Student: The target is a thioesterase from a Chloroflexota bacterium: MPDLTDKIQQGLKHEREWTVADCMLYSPGGDPSRATLSSPSMINELETTAMLGLDHLLPNDGFTVGFHVDIKHVAPAPPGARMKTTAELIEVSGTRFRFHVEAHDLDSGKLIGIGTHRRAAIFP

The starting nanobody is: QVQLQESGGGLVQAGGSLRLSCATSTHLDSLQFVAWFRQAPGKEREFVAVLQIVPDSTDYANSVKNRFTISRDNAKNTVYLQMNSLKPEDTAVYYCAAGDRLFSVFNPRRISNWGQGTQVTVSS

Co-folded model of the target and the binder:
Amino acid sequence: MPDLTDKIQQGLKHEREWTVADCMLYSPGGDPSRATLSSPSMINELETTAMLGLDHLLPNDGFTVGFHVDIKHVAPAPPGARMKTTAELIEVSGTRFRFHVEAHDLDSGKLIGIGTHRRAAIFP
Amino acid sequence: QVQLQESGGGLVQAGGSLRLSCATSTHLDSLQFVAWFRQAPGKEREFVAVLQIVPDSTDYANSVKNRFTISRDNAKNTVYLQMNSLKPEDTAVYYCAAGDRLFSVFNPRRISNWGQGTQVTVSS
Repeated sequence: MPDLTDKIQQGLKHEREWTVADCMLYSPGGDPSRATLSSPSMINELETTAMLGLDHLLPNDGFTVGFHVDIKHVAPAPPGARMKTTAELIEVSGTRFRFHVEAHDLDSGKLIGIGTHRRAAIFP
Repeated sequence: QVQLQESGGGLVQAGGSLRLSCATSTHLDSLQFVAWFRQAPGKEREFVAVLQIVPDSTDYANSVKNRFTISRDNAKNTVYLQMNSLKPEDTAVYYCAAGDRLFSVFNPRRISNWGQGTQVTVSS
């Protein structure tokens, strides 16, 4: 097991701003007037936020893979919404990492998604 | 295969500014990301900034946050790195990189599309 850096500690936090793109939408009943951010796309952005905040700090060309998602999609986000996703490292156990993650509409502050995400380090 | 060409490097005094350009041979929308890395003498190539094309997201190394800004001009197929408040520690050869898989930004050995680099020298 390689030693982790002192930069990888509980409380490590990362955030991203992004725009809901057309390829991220789901249209219930095929109705484009109802298009909103899909749950899989929101989850992908939350995982990406955690990955981008952590992987560059790993020694020995390490990277992480996600293995657990427990995320609630609590409100819709419309096409073109500016989003803010956050990932905070809340537990480090060996080479496994647990994040608290949230997605918000950037302009209104409305909570769109919330939960936990777990990742494991791989060292080549 | 995408070709990348950096420009805009030079000699600047501490506290000064430079803007680097990375011209791509393809439309930016065909890429998943464009990133900047840098390599100081005797050191490994390190991540500086990434622009994820969809969903128009940016991310930065902690050492350059709030000083550097990555941006793009789709009409010119060009990505920029605006570098402000430069420090002698920022002295390096700066490389742009591009790919179709975001995960490769954290494993640069898997990135196959690099520019030739542009030298930035910050004098004290």

All structures and binding changes here are computed predictions, not measurements.

What does T58→I + D59→E + F106→D + R109→K do to the nanobody?

Tutor: Binder T58 grazes target E17, D59 hydrogen-bonds to target H14, F106 rests against target L52 and H56, and R109 has no steady partner. Predicted binding is greatly reduced, with no reliable placement. Putting a charge against leucine may contribute.

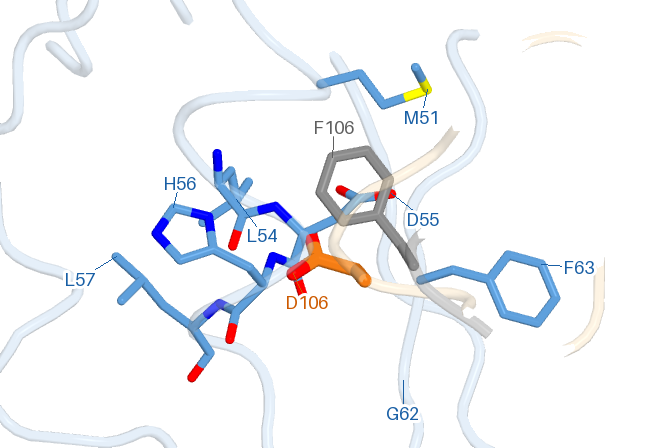
F106→D near target M51, D55 and H56, with the old side chain gray, the new one orange and the target blue. Each close-up shows one of several predicted models, with close polar atoms joined by dashes; the discussion ignores those that don't recur across predictions.

Student: And S57→R + F106→L?

Tutor: S57, in CDR2, hydrogen-bonds to target R16 and the E17 backbone, while F106, in CDR3, covers a target helix. Computed binding drops steeply and the pose becomes uncertain. Arginine may be repelled by target R16.

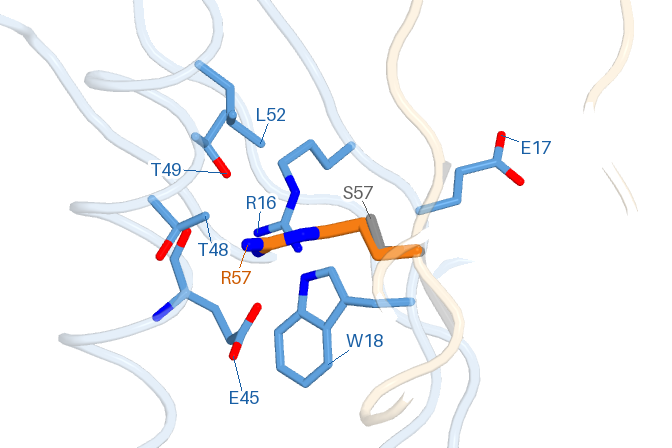
S57→R near target R16, E17 and W18.

Student: What about V54→T + P55→I + S57→Y + R109→Y?

Tutor: V54 brushes target A21, C23 and M24. P55 nestles against target W18, M24 and E45 and shares a backbone hydrogen bond with T19. The modelled interface deteriorates badly, leaving no dependable pose. Larger side chains might crowd the target strand.

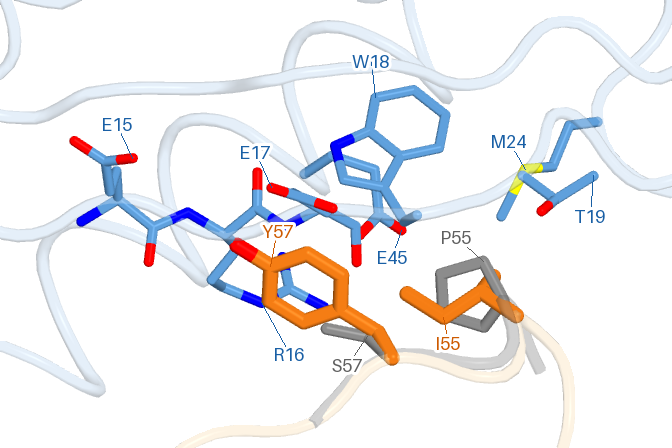
P55→I + S57→Y near target R16, W18 and M24.

Student: P55→H + S57→L + F103→Y + R109→Y?

Tutor: Besides those CDR2 contacts, this alters F103, which lies against target M51. Predicted binding is much weaker, and without a trustworthy pose no single cause stands out.

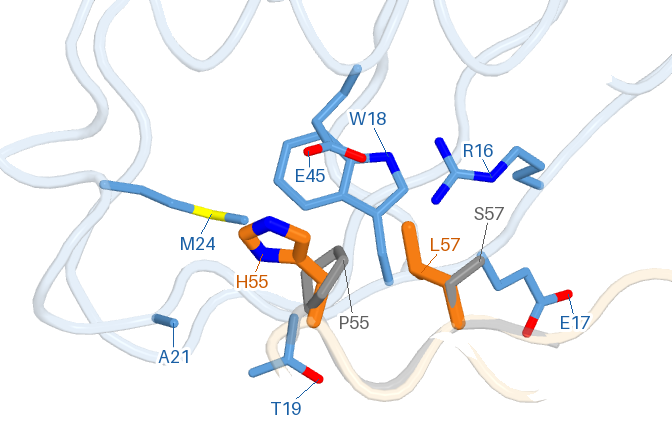
P55→H + S57→L near target W18, T19 and M24.

Student: How does P55→R + N107→D fare?

Tutor: P55 sits against target W18 and M24, whereas N107 has no steady contact. Computed binding goes far down, with no settled placement. Arginine probably suits that nonpolar patch less than compact proline does.

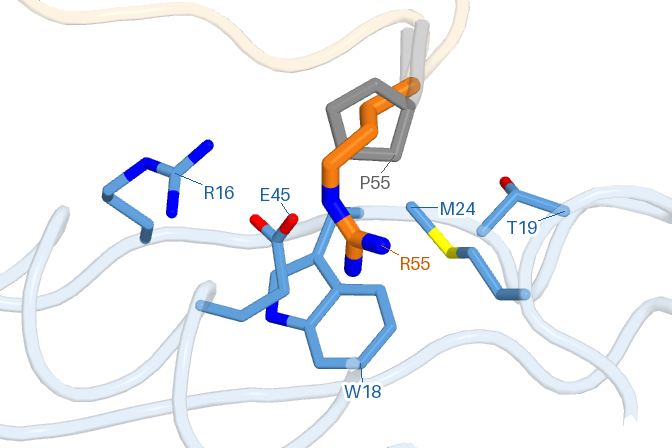
P55→R near target W18, M24 and E45.

Student: And D59→G + F106→Y?

Tutor: D59 bonds to target H14, and F106 covers target L52 and H56. This variant is predicted to bind far more weakly, in an uncertain orientation. Glycine cannot supply the side-chain hydrogen bond, which may be part of the cost.

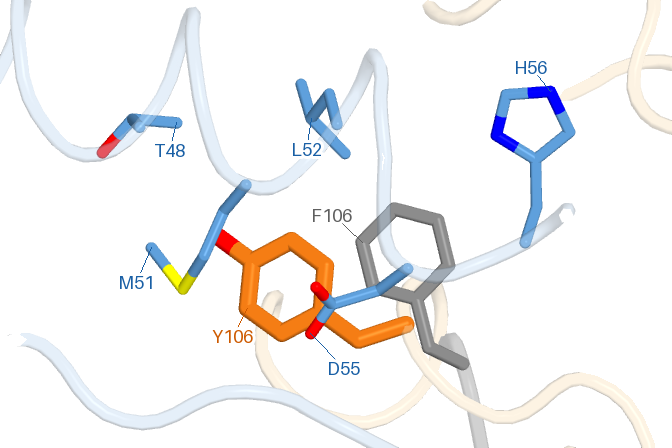
F106→Y near target L52, D55 and H56.

Student: What of D59→W + F106→H?

Tutor: The same contacts with target H14, L52 and H56 are at stake. Predicted binding is reduced. No reliable pose shows which substitution is responsible.

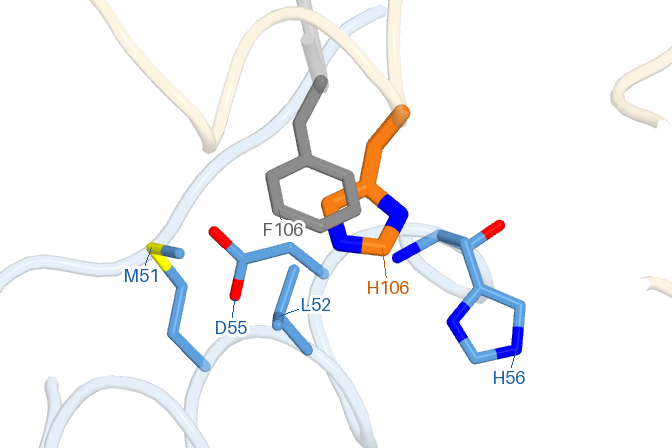
F106→H near target L52, D55 and H56.

Student: P55→S + S57→G?

Tutor: Both original residues hold the target strand from R16 to T19. The modelled interface deteriorates sharply and has no convincing arrangement. Losing proline while gaining glycine may make the loop too flexible.

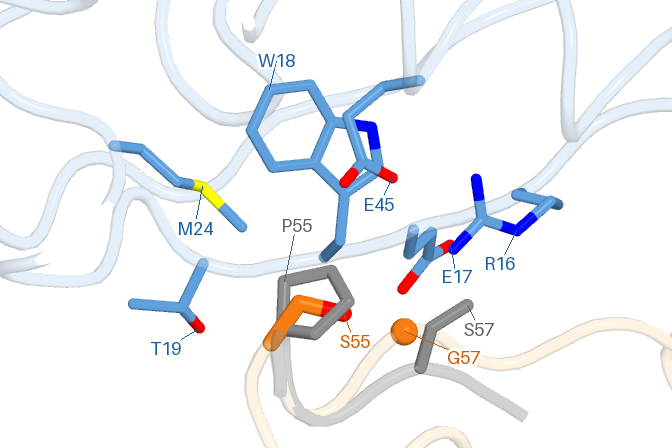
P55→S + S57→G near target R16, W18 and T19.

Student: And F103→I + R109→D?

Tutor: F103 touches target M51, while R109 lacks a steady partner. Computed binding goes down, and the pose is too uncertain to explain why. The starting nanobody remains the parent sequence.

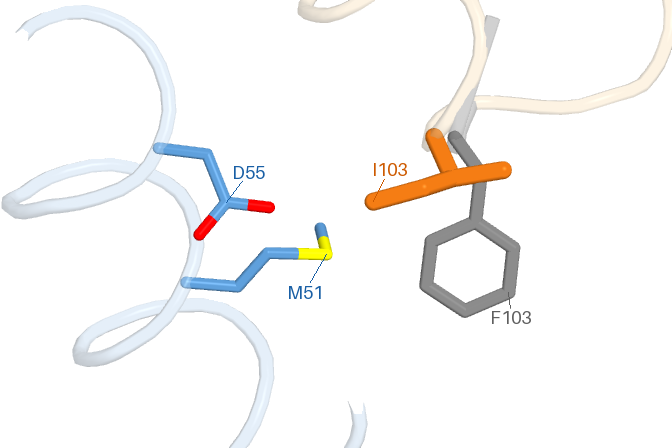
F103→I near target M51 and D55.

Student: What about S57→A + F103→I?

Tutor: S57 bonds to target R16 and E17, and F103 meets target M51. Predicted binding is improved, so this becomes the parent sequence. A57 now touches target W18, I103 meets target M51 and D55, and binder D59 gains a salt bridge to target R16. Removing serine's hydroxyl may free that arginine to pair with aspartate, though either substitution could account for the gain.

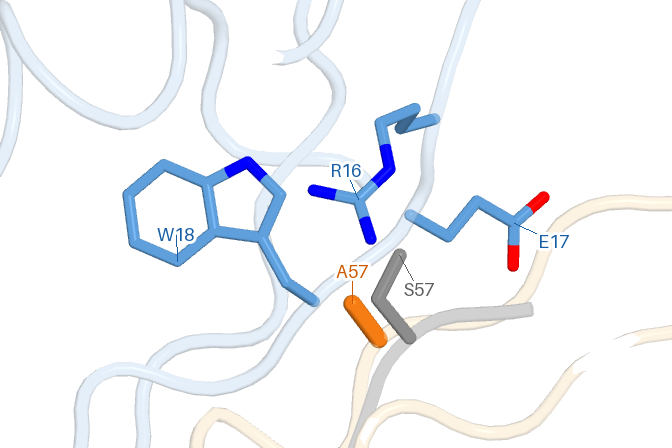
S57→A near target R16, E17 and W18.

Student: P55→L + A57→R + L102→W + N107→Q?

Tutor: P55 and A57 both contact target W18, L102 leans on target L52, and N107 skims target D61. Predicted binding is far weaker, with no secure placement. Crowding in CDR2 is one plausible cause.

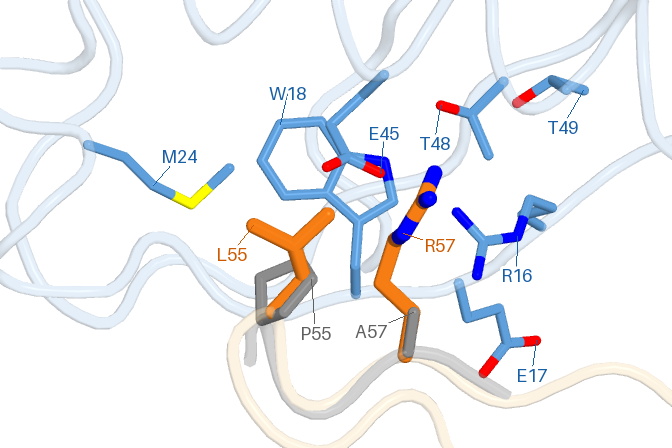
P55→L + A57→R near target R16, W18 and E45.

Student: What does F106→H do alone?

Tutor: The phenylalanine lies against target L52 and H56. Computed binding goes up greatly, and this becomes the parent sequence. H106 keeps both contacts and adds hydrogen bonds to target H56 and the L52 backbone. Elsewhere, contacts with target H14 and E15 are gained, and those with E45 and D55 lost. A ring that can also hydrogen-bond seems to suit this partly polar spot. Its earlier setback may have reflected D59→W or the different parent sequence.

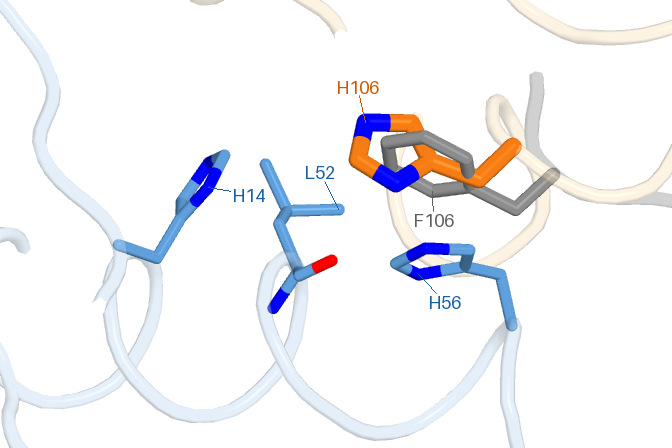
F106→H with target H14, L52 and H56.

Student: And Q32→G + T58→H + S104→G + N107→K?

Tutor: Q32 and S104 have no steady contacts, T58 now shares a backbone hydrogen bond with target E17, and N107 grazes target D61. The modelled interface improves, and all four substitutions enter the parent sequence. K107 hydrogen-bonds to the target L58 backbone and lies against D61, H58 only brushes target E17, and neither glycine makes steady contact. P55 regains target E45, while some packing against target H14, E15 and W18 is lost. Lysine's reach toward an acidic loop may help, but its effect is not isolated.

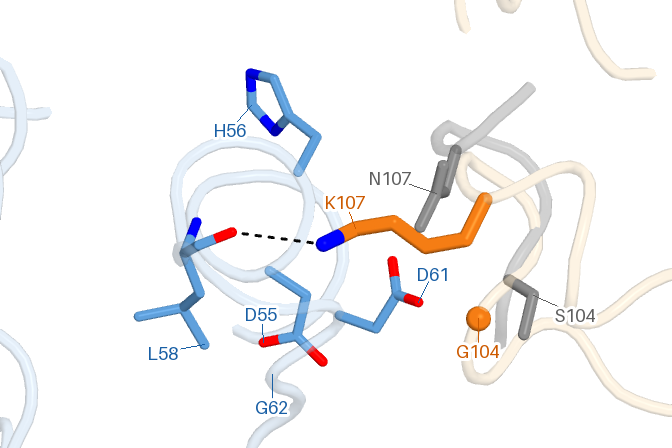
S104→G + N107→K near target L58, D61 and G62.

Student: How about P55→Y + I103→V?

Tutor: P55 contacts target W18, M24 and E45, and I103 contacts target M51 and F63. The variant is predicted to bind more weakly. Y55 keeps the backbone bond but trades target W18 for A21 and C23, and the shorter V103 loses target F63. Losing these aromatic partners may outweigh the new bonds from K107 to the target backbone.

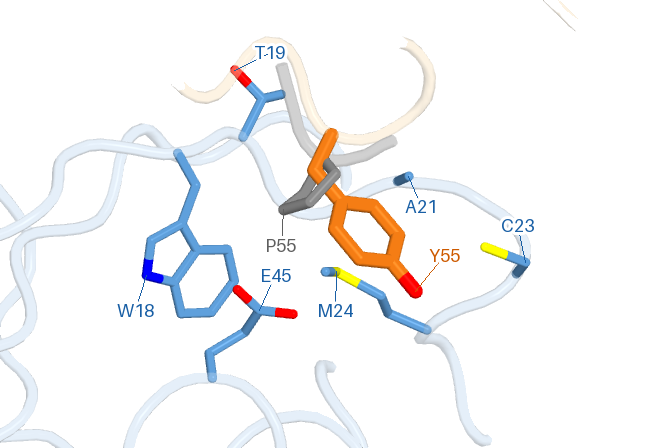
P55→Y near target W18, A21, C23 and M24.

Student: D29→S?

Tutor: D29, in CDR1, has no steady target contact. Predicted binding is essentially unchanged, probably because serine has none either. The parent sequence stays.

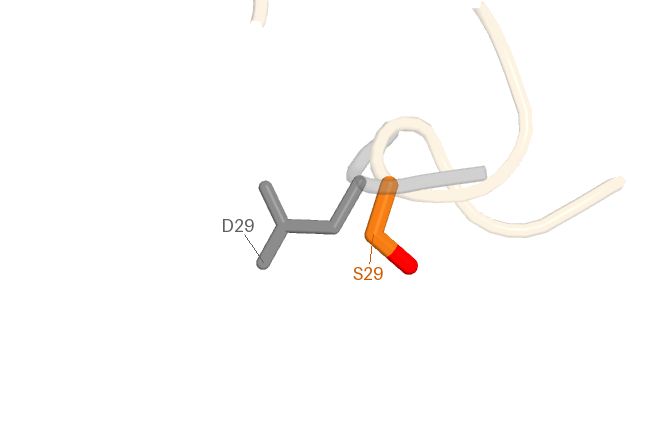
D29→S, with no target residue close enough to draw.

Student: And Q52→D + R101→S?

Tutor: Q52 hydrogen-bonds to target R16, while R101 has no regular partner. Computed binding stays about level, and neither substitution is kept. D52 forms a salt bridge with target R16 but also sits near the target's negative E45, so attraction and repulsion may cancel.

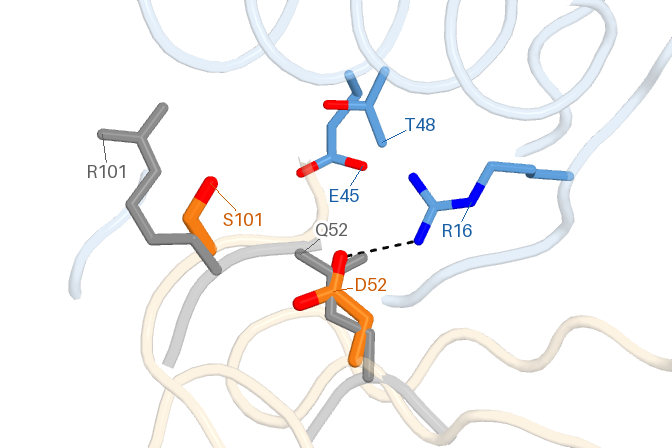
Q52→D + R101→S with target R16, E45 and T48.

Student: What about A57→N + H106→T?

Tutor: A57 now lightly touches target R16, E17 and W18, and H106 rests on target L52 and H56. Predicted binding is greatly reduced. N57 meets target W18 and bonds to E45, but binder P55 loses both partners and its backbone bond. T106 bonds to the target H56 backbone but leaves L52. Displacing the proline, losing the histidine ring, or both could explain the fall.

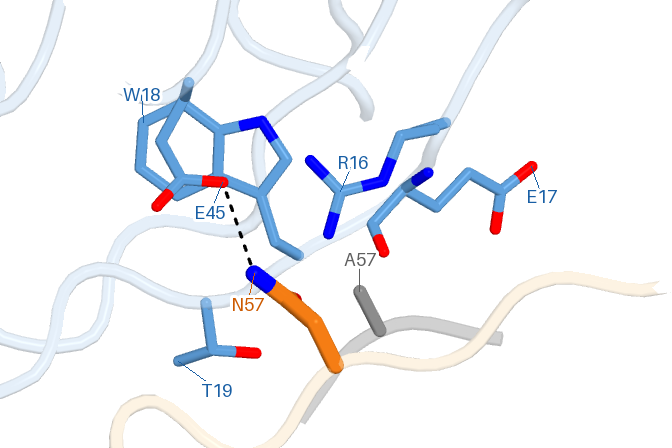
A57→N near target W18, T19 and E45.

Student: And D59→N + V105→R?

Tutor: D59 hydrogen-bonds to target H14 and forms the salt bridge with R16, while V105 just reaches target L52. The modelled interface deteriorates severely, with no reliable pose. Neutralizing the aspartate may be costly, as may placing arginine beside leucine.

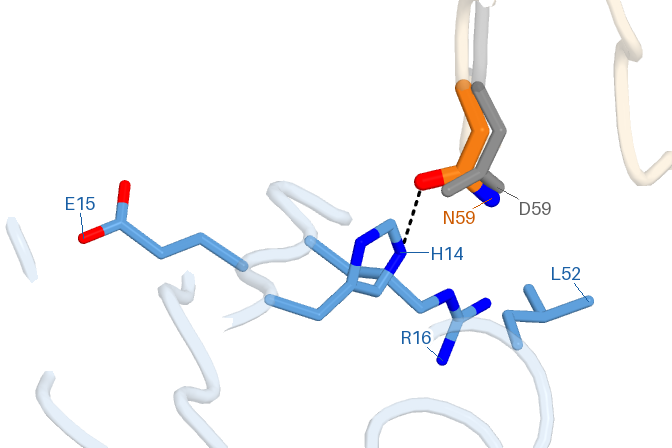
D59→N near target H14, R16 and L52.

Student: Which design comes out best overall?

Tutor: It carries Q32→G + S57→A + T58→H + F103→I + S104→G + F106→H + N107→K. Its interface is confidently modelled, and it is predicted to bind much more tightly than the starting nanobody.

Its sequence is: QVQLQESGGGLVQAGGSLRLSCATSTHLDSLGFVAWFRQAPGKEREFVAVLQIVPDAHDYANSVKNRFTISRDNAKNTVYLQMNSLKPEDTAVYYCAAGDRLIGVHKPRRISNWGQGTQVTVSS

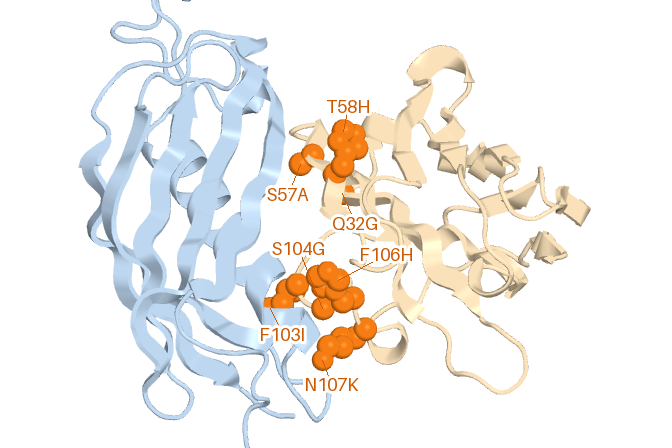
The final complex, with the target pale blue, the binder pale orange and the changed side chains as orange spheres.

Student: What does this target want from a binder?

Tutor: In CDR2, the predictions favor proline at 55, against target W18, M24 and E45 and backbone-bonded to T19, with a small alanine at 57. They favor aspartate at 59 for target H14 and R16, and accept glutamine or aspartate at 52 as another partner for that arginine.

In CDR3, they favor histidine at 106 against target L52 and H56, the only gain traced to a single substitution. Nonpolar isoleucine at 103 spans target M51 and F63, and positive side chains face target D61, with K107 lying against it and R109 forming a salt bridge.

The predictions argue against replacing P55, adding bulk at 57, removing the charge at 59 or giving up the ring at 106, although each of those warnings rests on variants with several substitutions.